# Nanobody designs against a probable branched-chain-amino-acid aminotransferase

Target, a probable branched-chain-amino-acid aminotransferase from a Rhodospirillaceae bacterium: MSTARYSMLSQVDDWSSGAAWVDGKFVPAGLAAVSVFDWGFTRSDVTYDVVHVWRGQFFRLADHISRFRRSVAGLRMELRLSDIELSEILHGCVRRSGLRDAYVAMILTRGEPNPKWPKRLPSAFKGSNKLVC

Starting nanobody and first baseline, numbered sequentially along the chain: QVQLVESGGGLVQPGGSLRLSCAASGSTSGILAMGWYRQAPGEQRESVASMFTDGWIQYADSVKGRFTISRDNAKNTVALQMNSLKPEDTAVYYCHAVQDLVDGIRRYWGQGTQVTVSS

Backbone model:
Amino acid sequence: MSTARYSMLSQVDDWSSGAAWVDGKFVPAGLAAVSVFDWGFTRSDVTYDVVHVWRGQFFRLADHISRFRRSVAGLRMELRLSDIELSEILHGCVRRSGLRDAYVAMILTRGEPNPKWPKRLPSAFKGSNKLVC
Amino acid sequence: QVQLVESGGGLVQPGGSLRLSCAASGSTSGILAMGWYRQAPGEQRESVASMFTDGWIQYADSVKGRFTISRDNAKNTVALQMNSLKPEDTAVYYCHAVQDLVDGIRRYWGQGTQVTVSS
Repeated sequence: MSTARYSMLSQVDDWSSGAAWVDGKFVPAGLAAVSVFDWGFTRSDVTYDVVHVWRGQFFRLADHISRFRRSVAGLRMELRLSDIELSEILHGCVRRSGLRDAYVAMILTRGEPNPKWPKRLPSAFKGSNKLVC
Repeated sequence: QVQLVESGGGLVQPGGSLRLSCAASGSTSGILAMGWYRQAPGEQRESVASMFTDGWIQYADSVKGRFTISRDNAKNTVALQMNSLKPEDTAVYYCHAVQDLVDGIRRYWGQGTQVTVSS
């Protein structure tokens, strides 16, 4: 428990229990969220891979990224980031959290369908796949 | 602010070798990764190699086994040893650094150095 919570009546960001990257931004793990209308939630249209960090180092990160990409391709989703960019995000999460022993998940969901495009909505998904780390 | 100073480009024959070097200076606290990108004419800039502060290294598939990224003892200097060069490696190579700051990631680029592989 940090003393920063006593200095402000509003919530101060607490990264010590974990960090996430959602919607292009790093956020404390307690603030990470996806819409309940995301098809990863409503339809289990999601895949993930989890990598272990011990003593501040990832264990077999390249293997986990490769497996994640195979899973993504198997669901016919698209991850627009390069392996290096994905690695930057994962390292950023660990660094911000300060955790030296952790599990880090790479998660891709189908996403939330565009609510302004009702045409053909019952027969096909239209929208962007969503990466959460 | 981080400044990147790079060197080592040039013209070589296929099968030849080149070594690129890049040093970061200025406000270097929070550097998460340093590495190299390249851009051929008419192509998008692509990542080549990156080295993270924990020693983890990522290479593009097209260069694995031929290129080696290394870090100088200063930790804010990276080098790229390029062996068995092919004409498709011809590009402008940019040093790249990623700095992890409270309000987000900052990205920095060198001015680029031309590598030309031609018989």

All structures and outcomes here are computed predictions, and none has been tested by experiment.

## Phe52Ile + Val98Tyr

Phe52Ile in CDR2 with Val98Tyr in CDR3 scores below the baseline. One change removes an aromatic ring and the other adds one. Neither this design nor the starting nanobody is placed reliably on the target, so contacts cannot explain the decline.

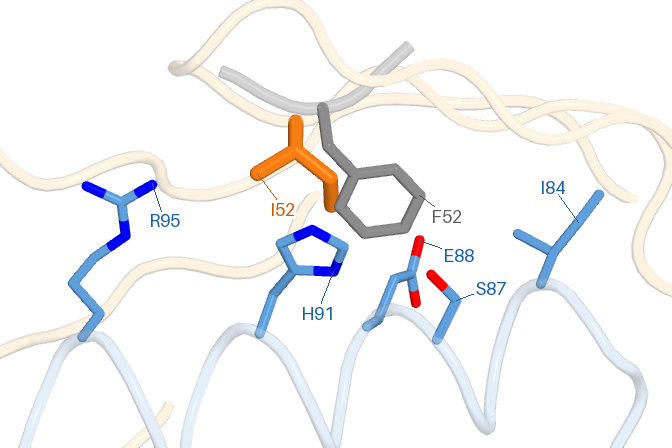
Phe52Ile near target Ile84, Ser87, Glu88, His91 and Arg95, with the old side chain gray, the new one orange and target residues blue. These views use one predicted model apiece and draw its polar contacts as dashes; the text counts only contacts that most of the models share.

## Asp54Trp + Arg107Asn

With Asp54Trp in CDR2 and Arg107Asn in CDR3, predicted binding is weaker. Two charged side chains become neutral, one of them much bulkier. The binding mode stays uncertain, leaving no structural explanation.

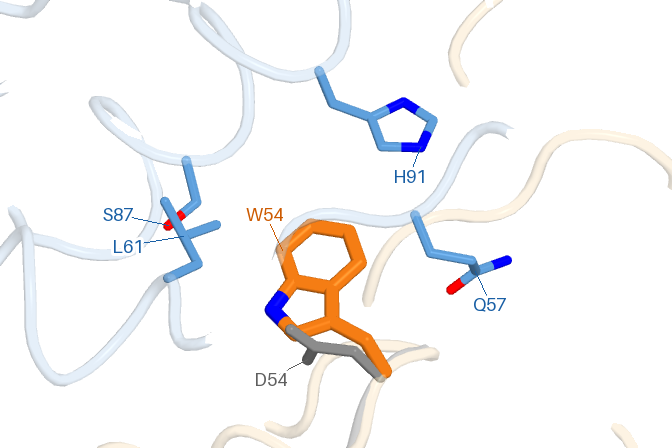
Asp54Trp near target Gln57, Leu61, Ser87 and His91, with the old binder laid onto the new pose.

## Gly30Leu

Gly30Leu ranks worse than the baseline. Leucine adds hydrophobic bulk to CDR1 and restricts its backbone, but without a dependable model of the complex the cause is unknown.

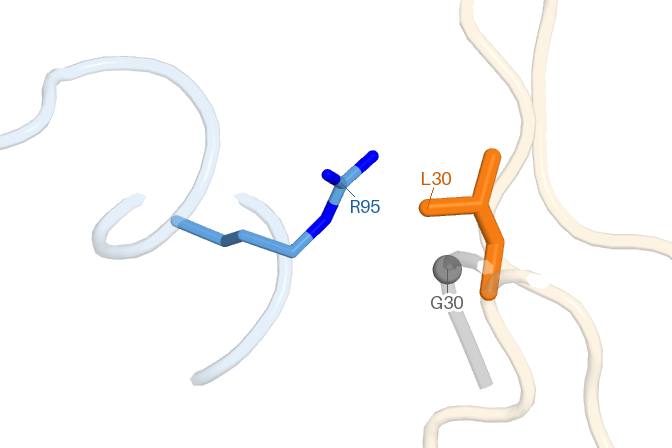
Gly30Leu beside target Arg95.

## Ser50Trp

Ser50Trp leaves computed binding about level. The new CDR2 indole rests against target Ile84, a reasonable hydrophobic partner, whereas the serine had no reliable placement. The contact brings no clear gain, and the starting sequence remains the baseline.

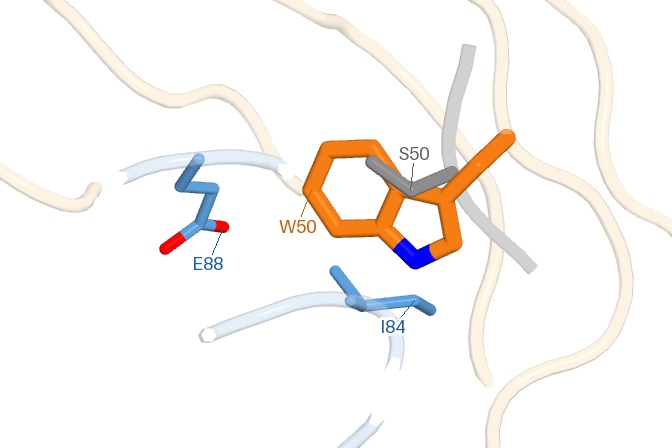
Ser50Trp with target Ile84 and Glu88.

## Asp103Tyr

Asp103Tyr scores above the starting nanobody and becomes the baseline. A previously uncertain complex now has a defined arrangement. In CDR3, Tyr103 hydrogen-bonds to target Asp13, lies against Asp13 and Trp15, and forms a backbone-to-backbone hydrogen bond with target Phe26. Tyrosine plausibly suits this site because it offers a ring to the tryptophan and a hydroxyl to the carboxylate, which an aspartate would repel.

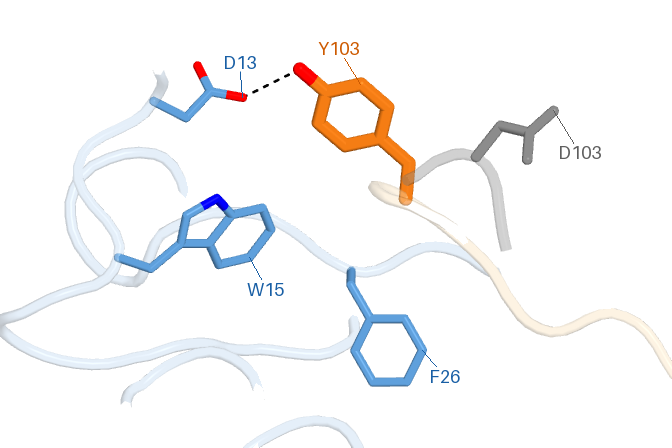
Asp103Tyr with target Asp13, Trp15 and Phe26, the old binder laid onto the new pose.

## Leu32His

Leu32His ties with the baseline and is not kept. Leu32 in CDR1 lies against target Glu88 and His91, while histidine instead touches and hydrogen-bonds to target Arg95. Binder Ser47 and Gln58 gain contacts around target Asp83, Ile84 and Ser87, but binder Asp54 loses its backbone bond to Gln57 and Val98 leaves Glu88. These gains and losses may cancel.

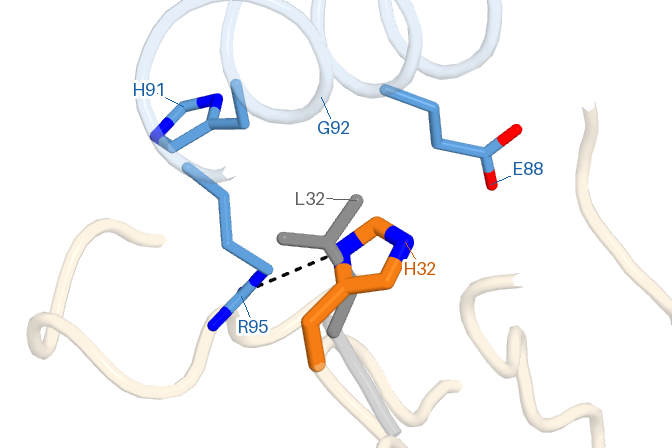
Leu32His among target Glu88, His91, Gly92 and Arg95.

## Phe52Leu + Leu101Ala

Computed binding goes down sharply with Phe52Leu + Leu101Ala, and the nanobody can no longer be positioned with confidence. In the baseline, Phe52 covers target Ile84, Ser87, Glu88 and His91 along a helix, and the backbone of Leu101 in CDR3 hydrogen-bonds to target Arg96. Leucine may cover the helix less well than a flat ring, though the alanine could also unsettle CDR3.

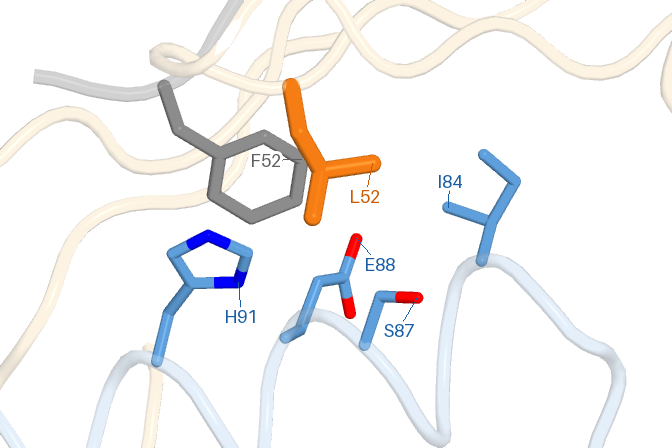
Phe52Leu with target Ile84, Ser87, Glu88 and His91.

## Gly30Asp + Gly104Ser

Gly30Asp + Gly104Ser is far superior by the score, and both changes enter the baseline. Binder residue 30 only grazes target Arg95 before and after, and residue 104 in CDR3 keeps its backbone hydrogen bond to target Arg96. Binder Leu32 newly reaches Arg95, but so small a difference hardly explains the gain. Replacing the glycines may stiffen both loops, and neither change can be credited alone.

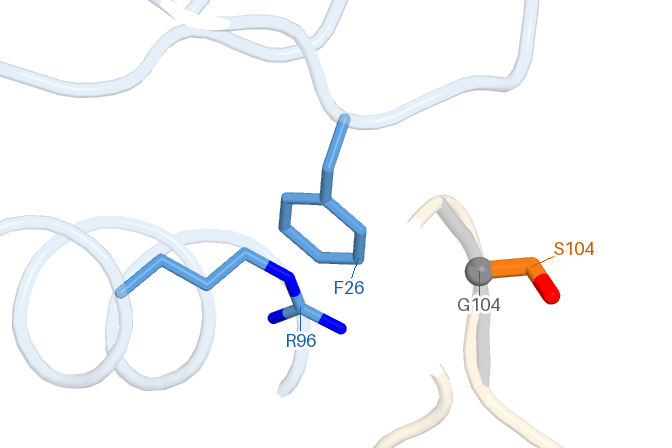
Gly104Ser with target Phe26 and Arg96.

## Phe52Met + Ser104Gly

Predicted binding is much weaker for Phe52Met + Ser104Gly. Methionine keeps the ring's contacts with target Ser87, Glu88 and His91 but misses Ile84, and the restored glycine still bonds to target Arg96. Binder Leu32 loses Glu88 and His91, and Asp54 loses its bond to Gln57. New contacts from binder Tyr37 and Ser47 to target Ser82, Ile84 and Glu85 do not compensate. A poorer fit on the helix, a looser CDR3, or both could be responsible.

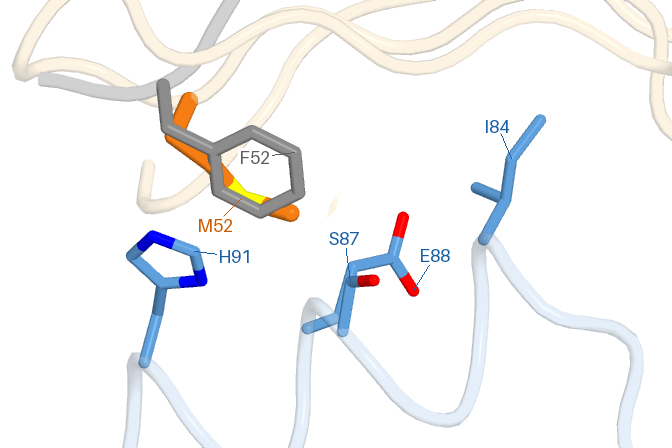
Phe52Met with target Ile84, Ser87, Glu88 and His91.

## Leu32Asp + Tyr103Val

Leu32Asp + Tyr103Val ranks far worse, and its placement on the target becomes unreliable. Leu32 had nestled against target Glu88, His91 and Arg95, where aspartate would bring a like charge near the glutamate. Valine lacks the ring and hydroxyl with which Tyr103 engaged target Trp15 and Asp13. The earlier benefit of tyrosine suggests that its removal contributes.

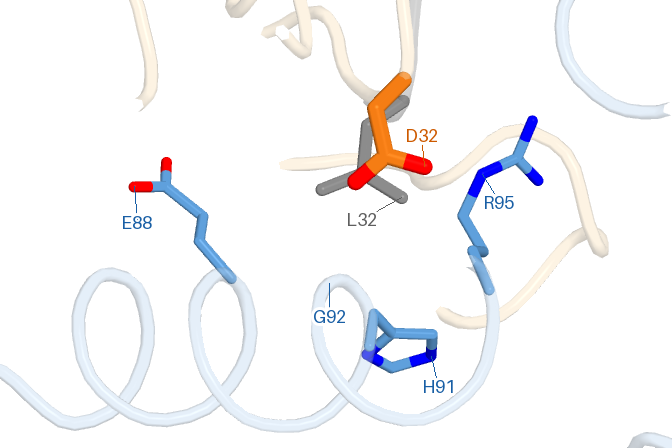
Leu32Asp with target Glu88, His91, Gly92 and Arg95.

## Asp54Ile

Asp54Ile scores below the baseline. The CDR2 backbone still bonds to target Gln57, but the hydrogen bond from Asp54 to target His91 gives way to simple nonpolar contact. Binder Ile31 gains a backbone bond to target Arg95 as Leu32 loses touch with it. The result suggests that position 54 is better served by a side chain able to hydrogen-bond.

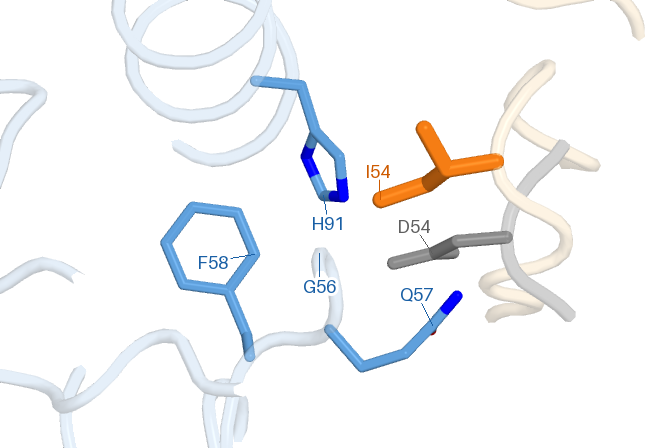
Asp54Ile with target Gly56, Gln57, Phe58 and His91.

## Asp54Asn + Trp56Asp

Computed binding goes up with Asp54Asn + Trp56Asp, and this CDR2 pair joins the baseline. Asn54 gives up the bond to target His91, adds one to the backbone of target Gly56, and retains its own backbone bond to Gln57. Binder Trp56 had leaned on target Leu61, Ser87 and His91. The smaller Asp56 sits against Gln57 and His91, hydrogen-bonding to both and to the backbone of target Phe58.

Elsewhere, the backbones of binder Asp30 and Ile31 bond to Arg95 and Ser47 meets Ile84, while Leu32 and Ile105 leave Glu88. The richer polar network probably outweighs the lost aromatic surface, although the two changes are not separated.

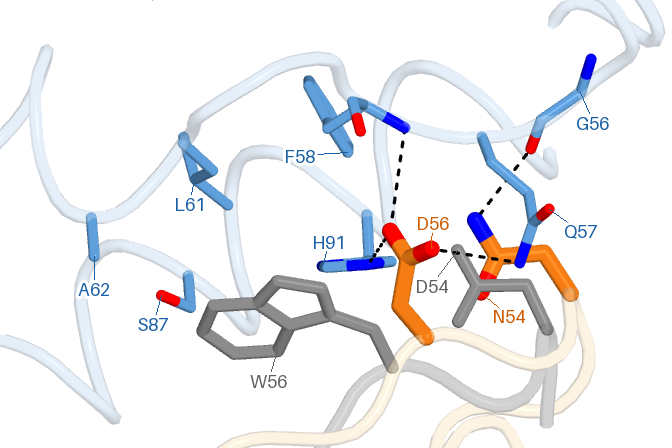
Trp56Asp and Asp54Asn with target Gly56, Gln57, Phe58, Leu61, Ala62, Ser87 and His91.

## Ser29His + Asp100Arg

Ser29His + Asp100Arg is greatly inferior by the score and yields no trustworthy binding mode. Ser29 in CDR1 only brushed target Arg95, whereas Asp100 in CDR3 formed salt bridges with target Arg95 and Arg96. Putting another arginine against that positive pair is the likelier cause, though the histidine may contribute.

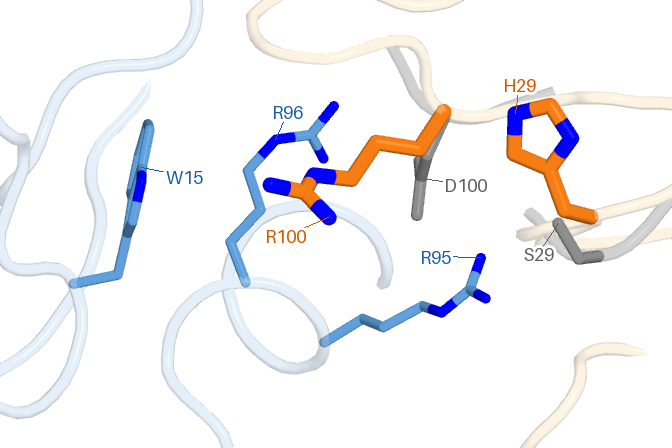
Asp100Arg and Ser29His with target Trp15, Arg95 and Arg96, the variant laid onto the earlier design's pose.

## Asp30Asn

Predicted binding is essentially unchanged by Asp30Asn, so aspartate stays. Both residues hydrogen-bond to target Arg95 through their backbone, which suggests that a negative charge is not needed at this CDR1 position.

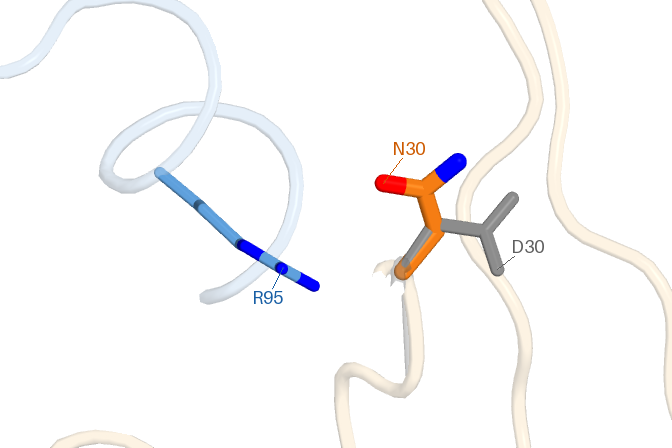
Asp30Asn beside target Arg95.

## Gln58Met + Val102Pro

Gln58Met + Val102Pro ranks alongside the baseline and is not carried forward. Gln58 in CDR2 touches target Ile84 and hydrogen-bonds to Ser87, while methionine contacts target Ala62 and Asp83 instead. Proline preserves the CDR3 backbone bond to target Arg96. Binder Ser47 gains a bond to target Ser82, but Asp30 loses its bond to Arg95 and binder Asp61 approaches the like-charged Asp83. These shifts appear to balance.

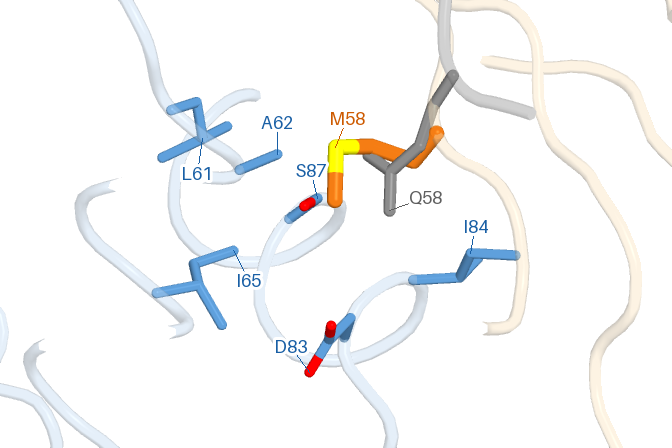
Gln58Met with target Leu61, Ala62, Ile65, Asp83, Ile84 and Ser87.

## Leu32Glu + Ser50Asp

Leu32Glu + Ser50Asp scores below the baseline and is dropped. Leu32 rests on target His91, Gly92 and Arg95, whereas glutamate touches Met1 and Arg95 and forms a salt bridge with the latter. Asp50 meets target Ile84 more fully than serine did but comes close to the negative Glu88. Binder Asp30, Asp100 and Val102 gain contacts with target Arg5, Tyr6 and Leu9, respectively, while the CDR1 backbone bonds to Arg95 disappear. That loss and the charge repulsion may outweigh the new salt bridges.

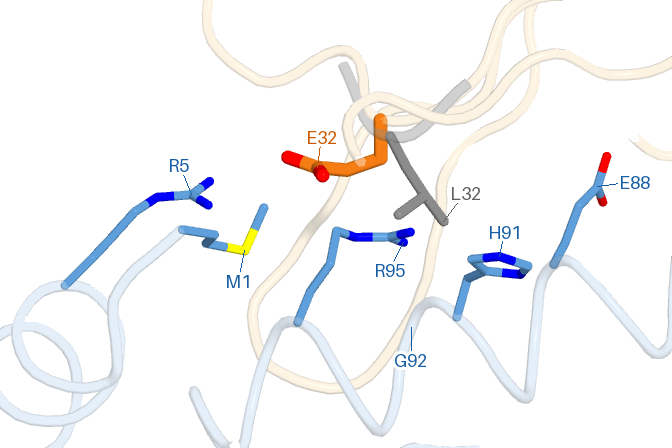
Leu32Glu with target Met1, Arg5, Glu88, His91, Gly92 and Arg95.

## Gly30Asp + Asp54Asn + Trp56Asp + Asp103Tyr + Gly104Ser

The best design carries these five changes. It ranks far better than the starting nanobody, and its interface is predicted with confidence.

Final sequence: QVQLVESGGGLVQPGGSLRLSCAASGSTSDILAMGWYRQAPGEQRESVASMFTNGDIQYADSVKGRFTISRDNAKNTVALQMNSLKPEDTAVYYCHAVQDLVYSIRRYWGQGTQVTVSS

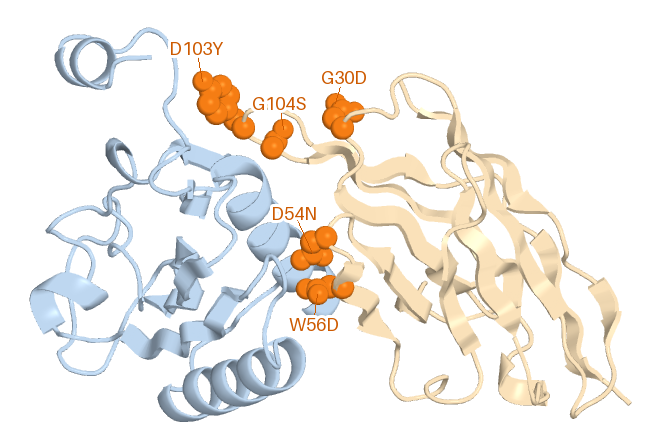
The whole final complex, with the target pale blue, the binder pale orange and side chains that differ from the start as orange spheres.

## What the predictions favor

In CDR3, the predictions favor a tyrosine at 103 facing target Asp13 and Trp15, the only change that improves the ranking by itself. Acidic Asp100 complements target Arg95 and Arg96, and the backbone of residues 101, 102 and 104 also bonds to Arg96. Binder Ile105 rests on Phe26, and Arg107 pairs with Glu88.

Along the target helix from Ile84 to Arg95, the models favor aromatic Phe52, supported by Leu32, for which histidine is tolerated. Short polar side chains at binder 54 and 56 suit target Gly56, Gln57, Phe58 and His91. A small polar residue at 30 together with serine at 104 is preferred over two glycines.

Leucine at 30 and isoleucine at 54 each weaken predicted binding. Other changes to avoid, on the less direct evidence of paired changes, are a positive charge at 100, loss of the ring at 52 or 103, and acids at 32 or 50, near target Glu88.